The target is a predicted SnoaL-like aldol condensation-catalyzing enzyme from Glycomyces, possibly just one domain of it.

Target sequence: MTTDKKQIIRTALAELFGSGGTDALEPYLKDDFTDRGPGIVASGKDEWLEAVRRIPAADMKIEIRLLLEDGDHVTMLSRRWLPWAGHWIAAADVWRFEGDRIAEHVEVFQPIPEDAAAPVPHSLMP

Starting nanobody, numbered sequentially along the chain: QVQLVESGGGLVQTGDSLRLSCAASGRTFLIPMMGWFRQAPGKERELVAAIRNYKDKTYYADFAKGRFTISRDNAKNMLYLRMSSLKPEDTAVYYCAASTRFTDDYDEKEFAYWGQGTQVTVSS

Backbone model:
């Protein structure tokens, strides 16, 4: 059976930014899963689960602009509302799978200018 | 890159009050938490108080509870520490610090950005 990696990610994000929960994602994380980004740096699944509980994800917003799968990688471009900053950010995320489990996640982001009400047509960025 | 600049330190008498200020500038959207630390001569730097930049949750070291109040003004990117009932043992350099992560561990290693410090001296 072929793993639907994009669907795993979509389901996980829907729960995380909906209720703040991680039940959908947890069984797909390797025990030695690593996360590297400005918000979370974790080495190991348990460390990551503890870190994510401290983030007010249910009060954030996410708008997925692109979600692509190529081999063992899923790549996302999104914009996110950070309630503590009162600000939108543009984010790129990459998840690397080993088999049907997620081994690694990397995130980078930058602020979206406050005048982002002037959209650029067909832009993957605001 | 975030810059932090403290002000409001000085020489005061036992029992006095003093308000410290910290101006944050730069990429401040990266700052979910801020705090105040202090370092007395010959001692290790220690947490005084911390505050989340979301729902203003606060934490105080035992020596600060009931005497010090941490607060933020998000519109001005300012952090404050109001200190009352000051004692000679409160004499220290006070540092503003900022974390790029939400954490329940208030060890100084969790804070990525630091000001240069402001001296508070409490005389008998």
């Amino acid at each position: 059976m072929t793993t639907d990696k994009k669907q795993i990610i979509r389901t996980a994000l829907a729960e995380l930014f909906g209720s703040g929960g991680t039940d959908a994602l947890e069984p797909y994380l390797k025990d030695d899963f690593t996360d590297r980004g400005p918000g979370i740096v974790a080495s190991g699944k348990d460390e990551w689960l503890e870190a994510v509980r401290r983030i007010p994800a249910a009060d954030m917003k996410i708008e997925i602009r692109l979600l692509l799968e190529d081999g063992d990688h899923v790549t996302m471009l999104s914009r996110r509302w950070l309630p503590w900053a009162g600000h939108w950010i543009a984010a790129a995320d990459v998840w690397r799978f080993e088999g049907d489990r997620i081994a690694e996640h990397v995130e980078v982001f930058q602020p979206i200018p406050e005048d982002a009400a002037a959209p650029v047509p067909h832009s993957l960025m605001p | 890159q975030v810059q932090l600049v403290e002000s409001g330190g000085g020489l005061v008498q036992t029992g006095d009050s003093l308000r410290l200020s910290c101006a944050a500038s730069g990429r401040t959207f990266l700052i979910p938490m801020m705090g105040w630390f202090r370092q007395a001569p010959g001692k290790e730097r220690e947490l005084v108080a911390a505050i989340r930049n979301y729902k203003d949750k606060t934490y105080y070291a035992d020596f600060a509870k009931g005497r010090f109040t941490i607060s933020r003004d998000n519109a001005k990117n300012m952090l404050y520490l109001r200190m009352s009932s000051l004692k000679p043992e409160d004499t220290a350099v006070y540092y503003c610090a900022a974390s790029t992560r939400f954490t329940d561990d208030y060890d100084e290693k969790e804070f990525a950005y630091w000001g240069q410090g402001t001296q508070v001296t409490v005389s008998s």

All structures and outcomes described here come from computation, and none has been measured in the laboratory.

The first variant, L30I/T100I, changes two nanobody residues: L30 in CDR1, which rests against the target's F109, and T100 in CDR3, which only grazes the target's P38. Predicted affinity holds steady, so the starting design remains the reference, the best design so far. I30 still meets F109, and I100 stays at the fringe of P38. One aliphatic side chain probably serves as well as the other at position 30, while position 100 has little to touch.

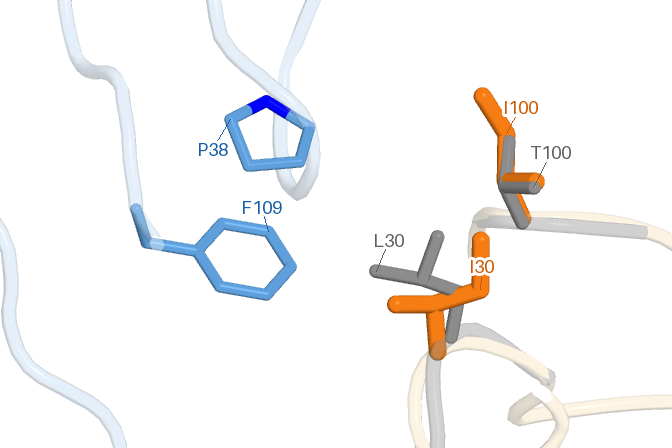
L30I/T100I beside target P38 and F109, with old side chains in gray, new ones in orange and target residues in blue. Only one of the repeated predictions is pictured each time, with dashes for its possible hydrogen bonds; the description keeps to bonds found in a majority of the models.

F29I replaces a CDR1 ring that lies against the target's I89, F109 and P111. The mutation is expected to make little difference and is set aside. I29 keeps F109 and P111 but trades I89 for the target's L82, A85 and H87, and the nanobody's R27 gains a hydrogen bond to the F109 backbone. This largely nonpolar patch appears to accept either a ring or a branched chain.

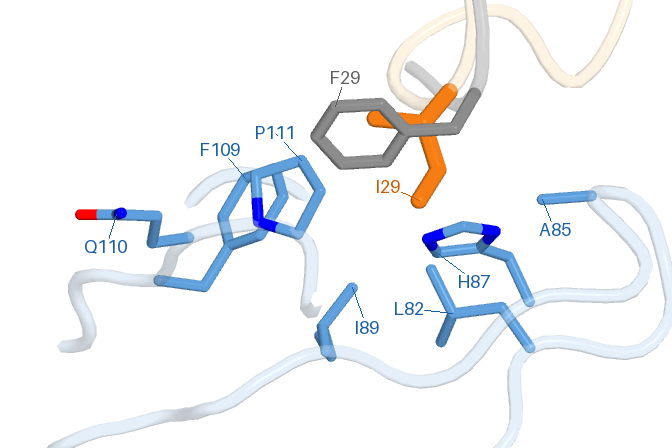
F29I among target L82, A85, H87, I89, F109, Q110 and P111.

Next comes L30F/Y54K. The nanobody's L30 touches target F109, while Y54 in CDR2 sits against the target's P56, D59, P83 and W84 and hydrogen-bonds to D59. Predicted affinity falls, and the reference stands. The variant cannot be placed reliably on the target, so there are no new contacts to read. Lysine could in principle pair with D59, but it lacks a flat ring to lay against the prolines. The bulkier F30 could equally be responsible.

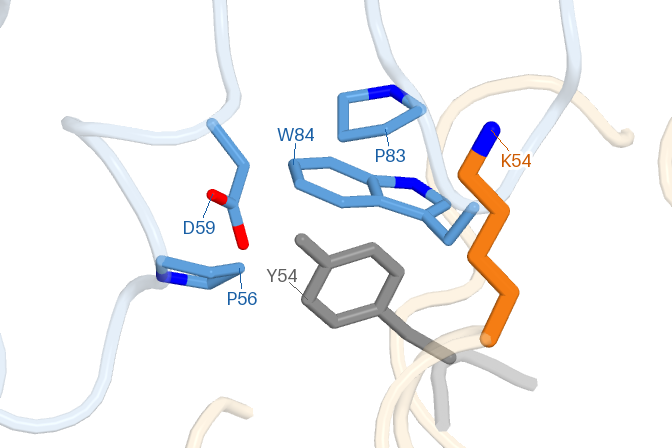
Y54K with target P56, D59, P83 and W84.

Y54H puts a smaller ring in place of the same tyrosine, with its hydrogen bond to target D59 and its contacts with P56, P83 and W84. The prediction is essentially unchanged, and the mutation is not adopted. H54 no longer reaches W84 but preserves the rest, including the hydrogen bond. Histidine seems able to do the tyrosine's main jobs, since it too combines a flat face with a polar group.

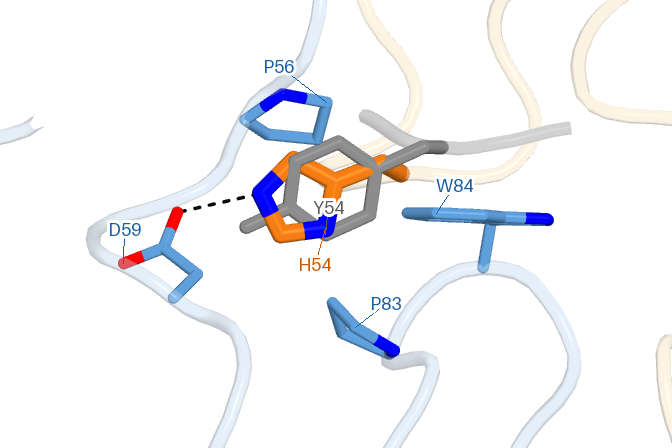
Y54H alongside target P56, D59, P83 and W84.

P32V alters a CDR1 proline that leans on the target's W84. It is expected to enhance affinity, and this variant becomes the reference. V32 also contacts W84, and the other changes occur elsewhere. The nanobody's R27 hydrogen-bonds to the backbone of target F109, and its D104 forms a salt bridge with target R54, while its K55 loses a salt bridge to target D59. Valine remains small and nonpolar but lifts proline's restriction on the backbone, which may let the nanobody settle differently.

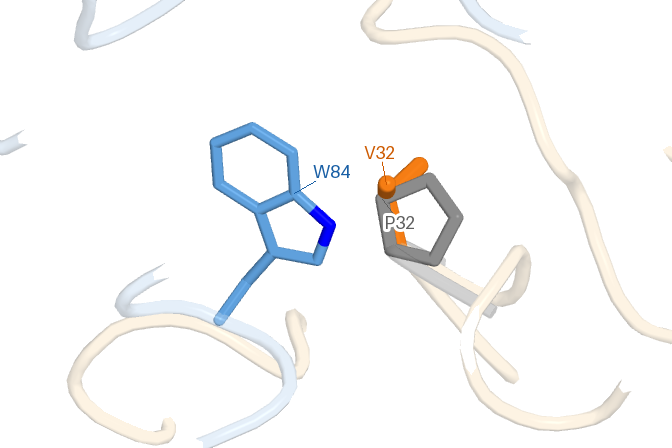
P32V next to target W84.

With V32 in place, D104W changes the CDR3 aspartate that touches target R54 and forms the salt bridge with it. The result is a large predicted loss, and D104 stays. No dependable binding arrangement emerges. Tryptophan can stack against arginine, but here it removes the complementary negative charge and adds considerable bulk, either of which could explain the loss.

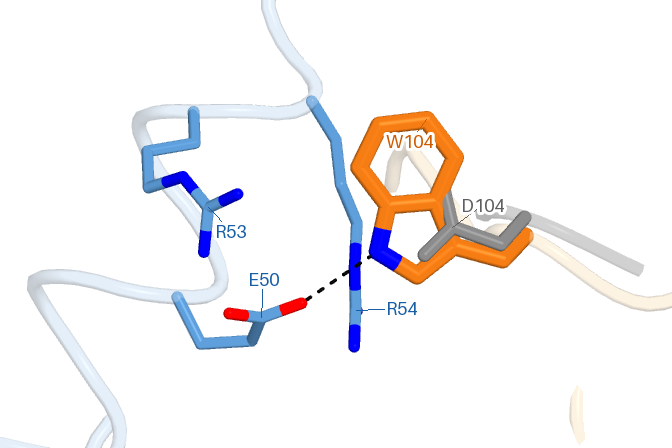
D104W near target E50, R53 and R54.

F102N targets the CDR3 phenylalanine that nestles among the target's R54, I55, P56 and W84. This is expected to hurt badly, so the reference is unchanged. The model finds no convincing position for the nanobody. A short, polar amide is probably a poor substitute for a broad hydrophobic ring between an isoleucine, a proline and a tryptophan.

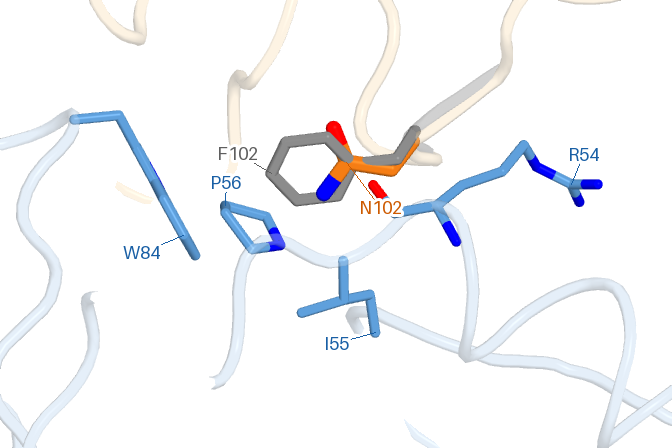
F102N amid target R54, I55, P56 and W84.

F102T tries threonine in place of the same ring, again facing target R54, I55, P56 and W84. Predicted affinity drops steeply, and the mutation is discarded. Once more the complex is too uncertain to interpret. Threonine offers a methyl group, but is likely too short to cover the surface that phenylalanine does.

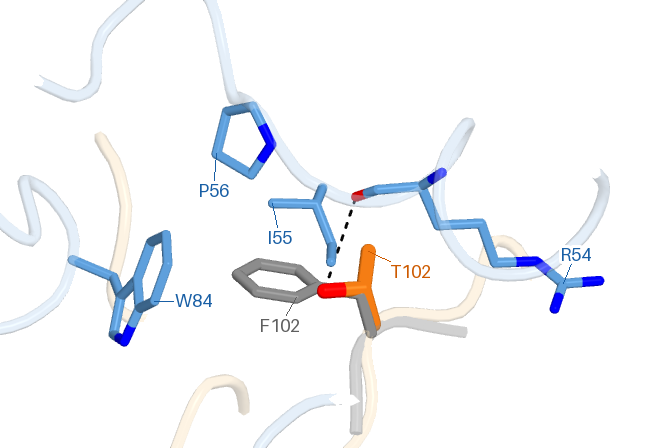
F102T with target R54, I55, P56 and W84.

L30M/F102Y swaps the leucine on target F109 for methionine and adds a hydroxyl to the ring that contacts target R54, I55, P56 and W84. Together they are expected to reduce affinity greatly, and neither is kept. There is no trustworthy model of the bound variant. The site around nanobody position 102 may have no room or partner for a hydroxyl, although the effect of M30 cannot be separated out.

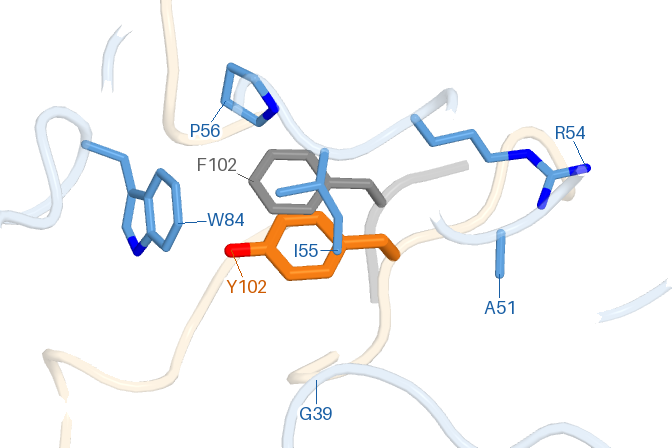
F102Y surrounded by target G39, A51, R54, I55, P56 and W84.

Y54H is now made on the reference carrying V32, where the tyrosine still touches target P56, D59, P83 and W84 and hydrogen-bonds to D59. Predicted affinity rises sharply, making P32V/Y54H the new reference. As before, H54 keeps the hydrogen bond and its contacts with P56, D59 and P83 while giving up W84. This time the nanobody's N53 also comes to rest against W84. The smaller ring may suit the arrangement that V32 allows, though the contacts hardly explain so large a gain. A mutation that is neutral in one background can matter greatly in another.

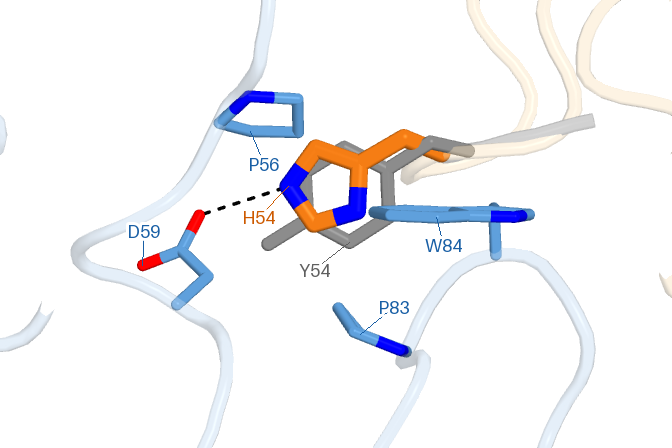
Y54H in the V32 background, with target P56, D59, P83 and W84.

F29I/N53F changes the CDR1 ring on target I89, F109 and P111, together with the CDR2 asparagine beside target W84. The pair is expected to help, and both mutations join the reference. I29 contacts the target's L82, H87, I89 and F109, F53 lies against W84, and the nanobody's L30 now reaches target P38. Phenylalanine plausibly gives the tryptophan a better nonpolar partner than asparagine does. F29I was neutral alone, but in a different background, so neither mutation can take sole credit.

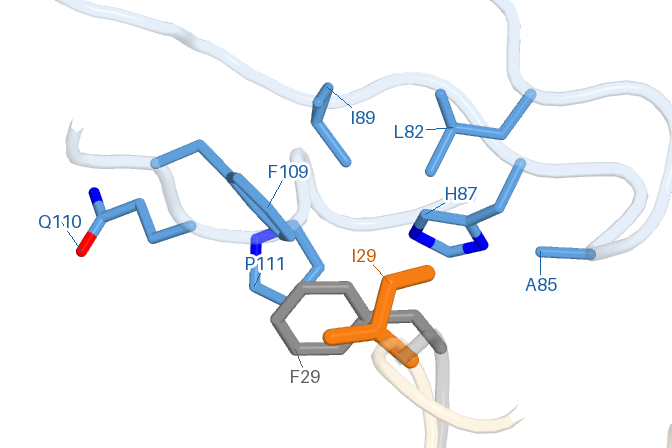
F29I with target L82, A85, H87, I89, F109, Q110 and P111.

H54T replaces the nanobody histidine that meets target P56, D59 and P83 and hydrogen-bonds to D59. A large predicted loss follows, and H54 is retained. T54 touches only P56, and a new hydrogen bond from the nanobody's R72 to the backbone of target W84 does not compensate. Threonine has a hydroxyl, but apparently lacks the reach to engage D59 and the flat surface to span both prolines.

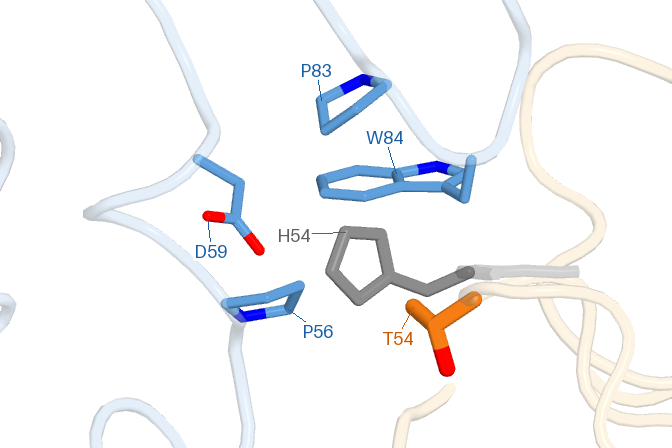
H54T near target P56, D59, P83 and W84.

V32F/F102M enlarges the valine on target W84 and substitutes a flexible chain for the ring among target R54, I55, P56 and W84. Predicted affinity falls a long way, leaving the reference as it is. F32 still touches W84, whereas M102 keeps I55 and W84 but loses R54 and P56. Hydrophobicity alone may be insufficient at position 102, and F32 may crowd the tryptophan. This variant cannot distinguish the two explanations.

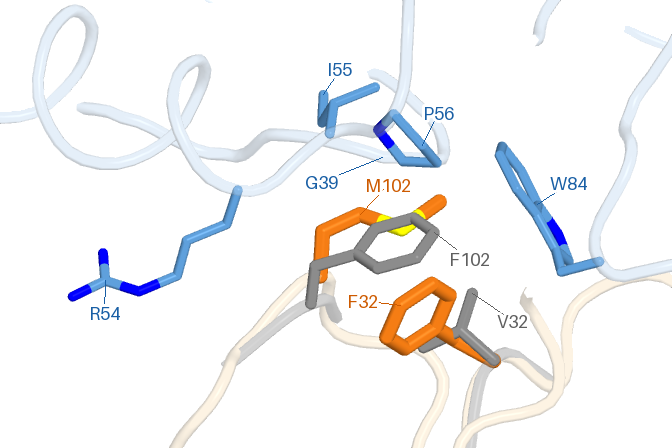
V32F/F102M with target G39, R54, I55, P56 and W84.

I31H changes a CDR1 isoleucine that only brushes target W84. The mutation is expected to hurt severely and is not carried forward. H31 is just as peripheral, but its neighbors shift: the nanobody's I29 loses target L82 and I89, and its F53 loses W84. I31 may therefore support the shape of the binding loops, which would let it matter with almost no direct contact.

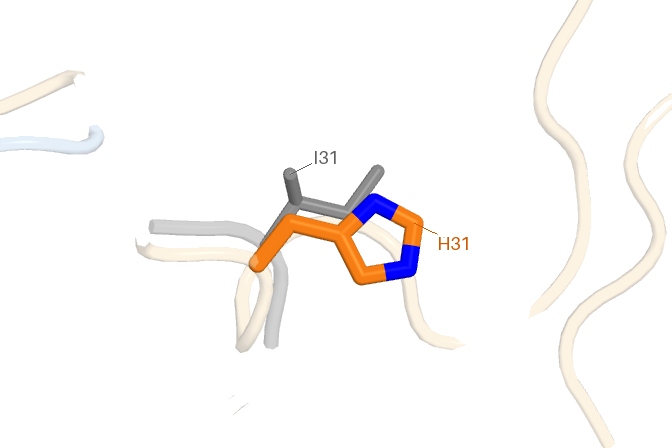
I31H, with no target residue close enough to be drawn.

V32P restores the original proline in place of the valine resting on target W84. This is expected to reduce affinity substantially, so V32 stays. P32 now scarcely reaches W84. The nanobody's R27 gains contact with target F109, and its R72 and the backbone of I29 form hydrogen bonds to W84, yet these do not offset the loss. The result agrees with the earlier gain from P32V and suggests that proline's rigidity or shape fits this loop less well.

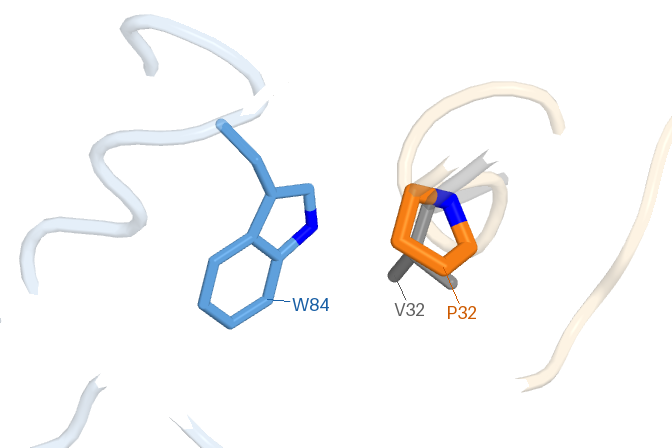
V32P beside target W84.

The best design is F29I/P32V/N53F/Y54H, with a confidently modelled interface and a large predicted gain over the start.

Final sequence: QVQLVESGGGLVQTGDSLRLSCAASGRTILIVMMGWFRQAPGKERELVAAIRFHKDKTYYADFAKGRFTISRDNAKNMLYLRMSSLKPEDTAVYYCAASTRFTDDYDEKEFAYWGQGTQVTVSS

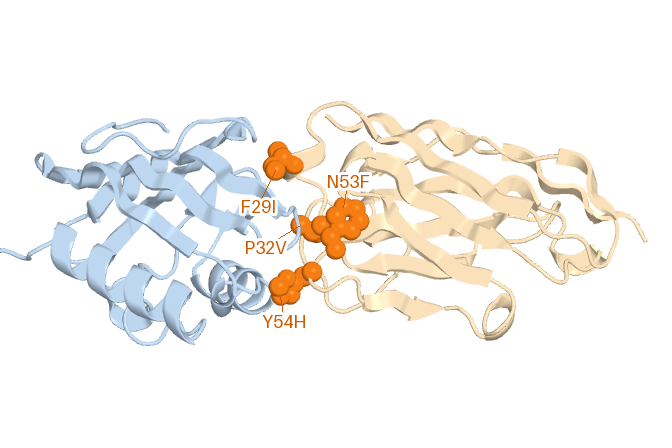
The whole final complex, with the target in pale blue, the nanobody in pale orange and side chains that differ from the start as orange spheres.

The predictions favor a binder that surrounds the target's W84 with nonpolar side chains: a compact valine at nanobody position 32 and phenylalanines at 53 and 102. F102 also covers target R54, I55 and P56, and every variant that replaces it is predicted to bind far more weakly. Position 54 favors a ring that can lie against target P56 and P83 while hydrogen-bonding to D59, with histidine preferred once V32 is present. Position 104 favors an aspartate opposite target R54.

Nanobody positions 29 and 30 favor hydrophobic residues around target F109, with some freedom of shape, and position 31 is best left as isoleucine. In the final model, the nanobody's R27 and N74 add hydrogen bonds to the backbone of target F109 and A85, respectively, and its R101 touches target V41, though none of the three was varied. The predictions argue against proline at 32, histidine at 31, threonine at 54, small polar residues at 102 and tryptophan at 104.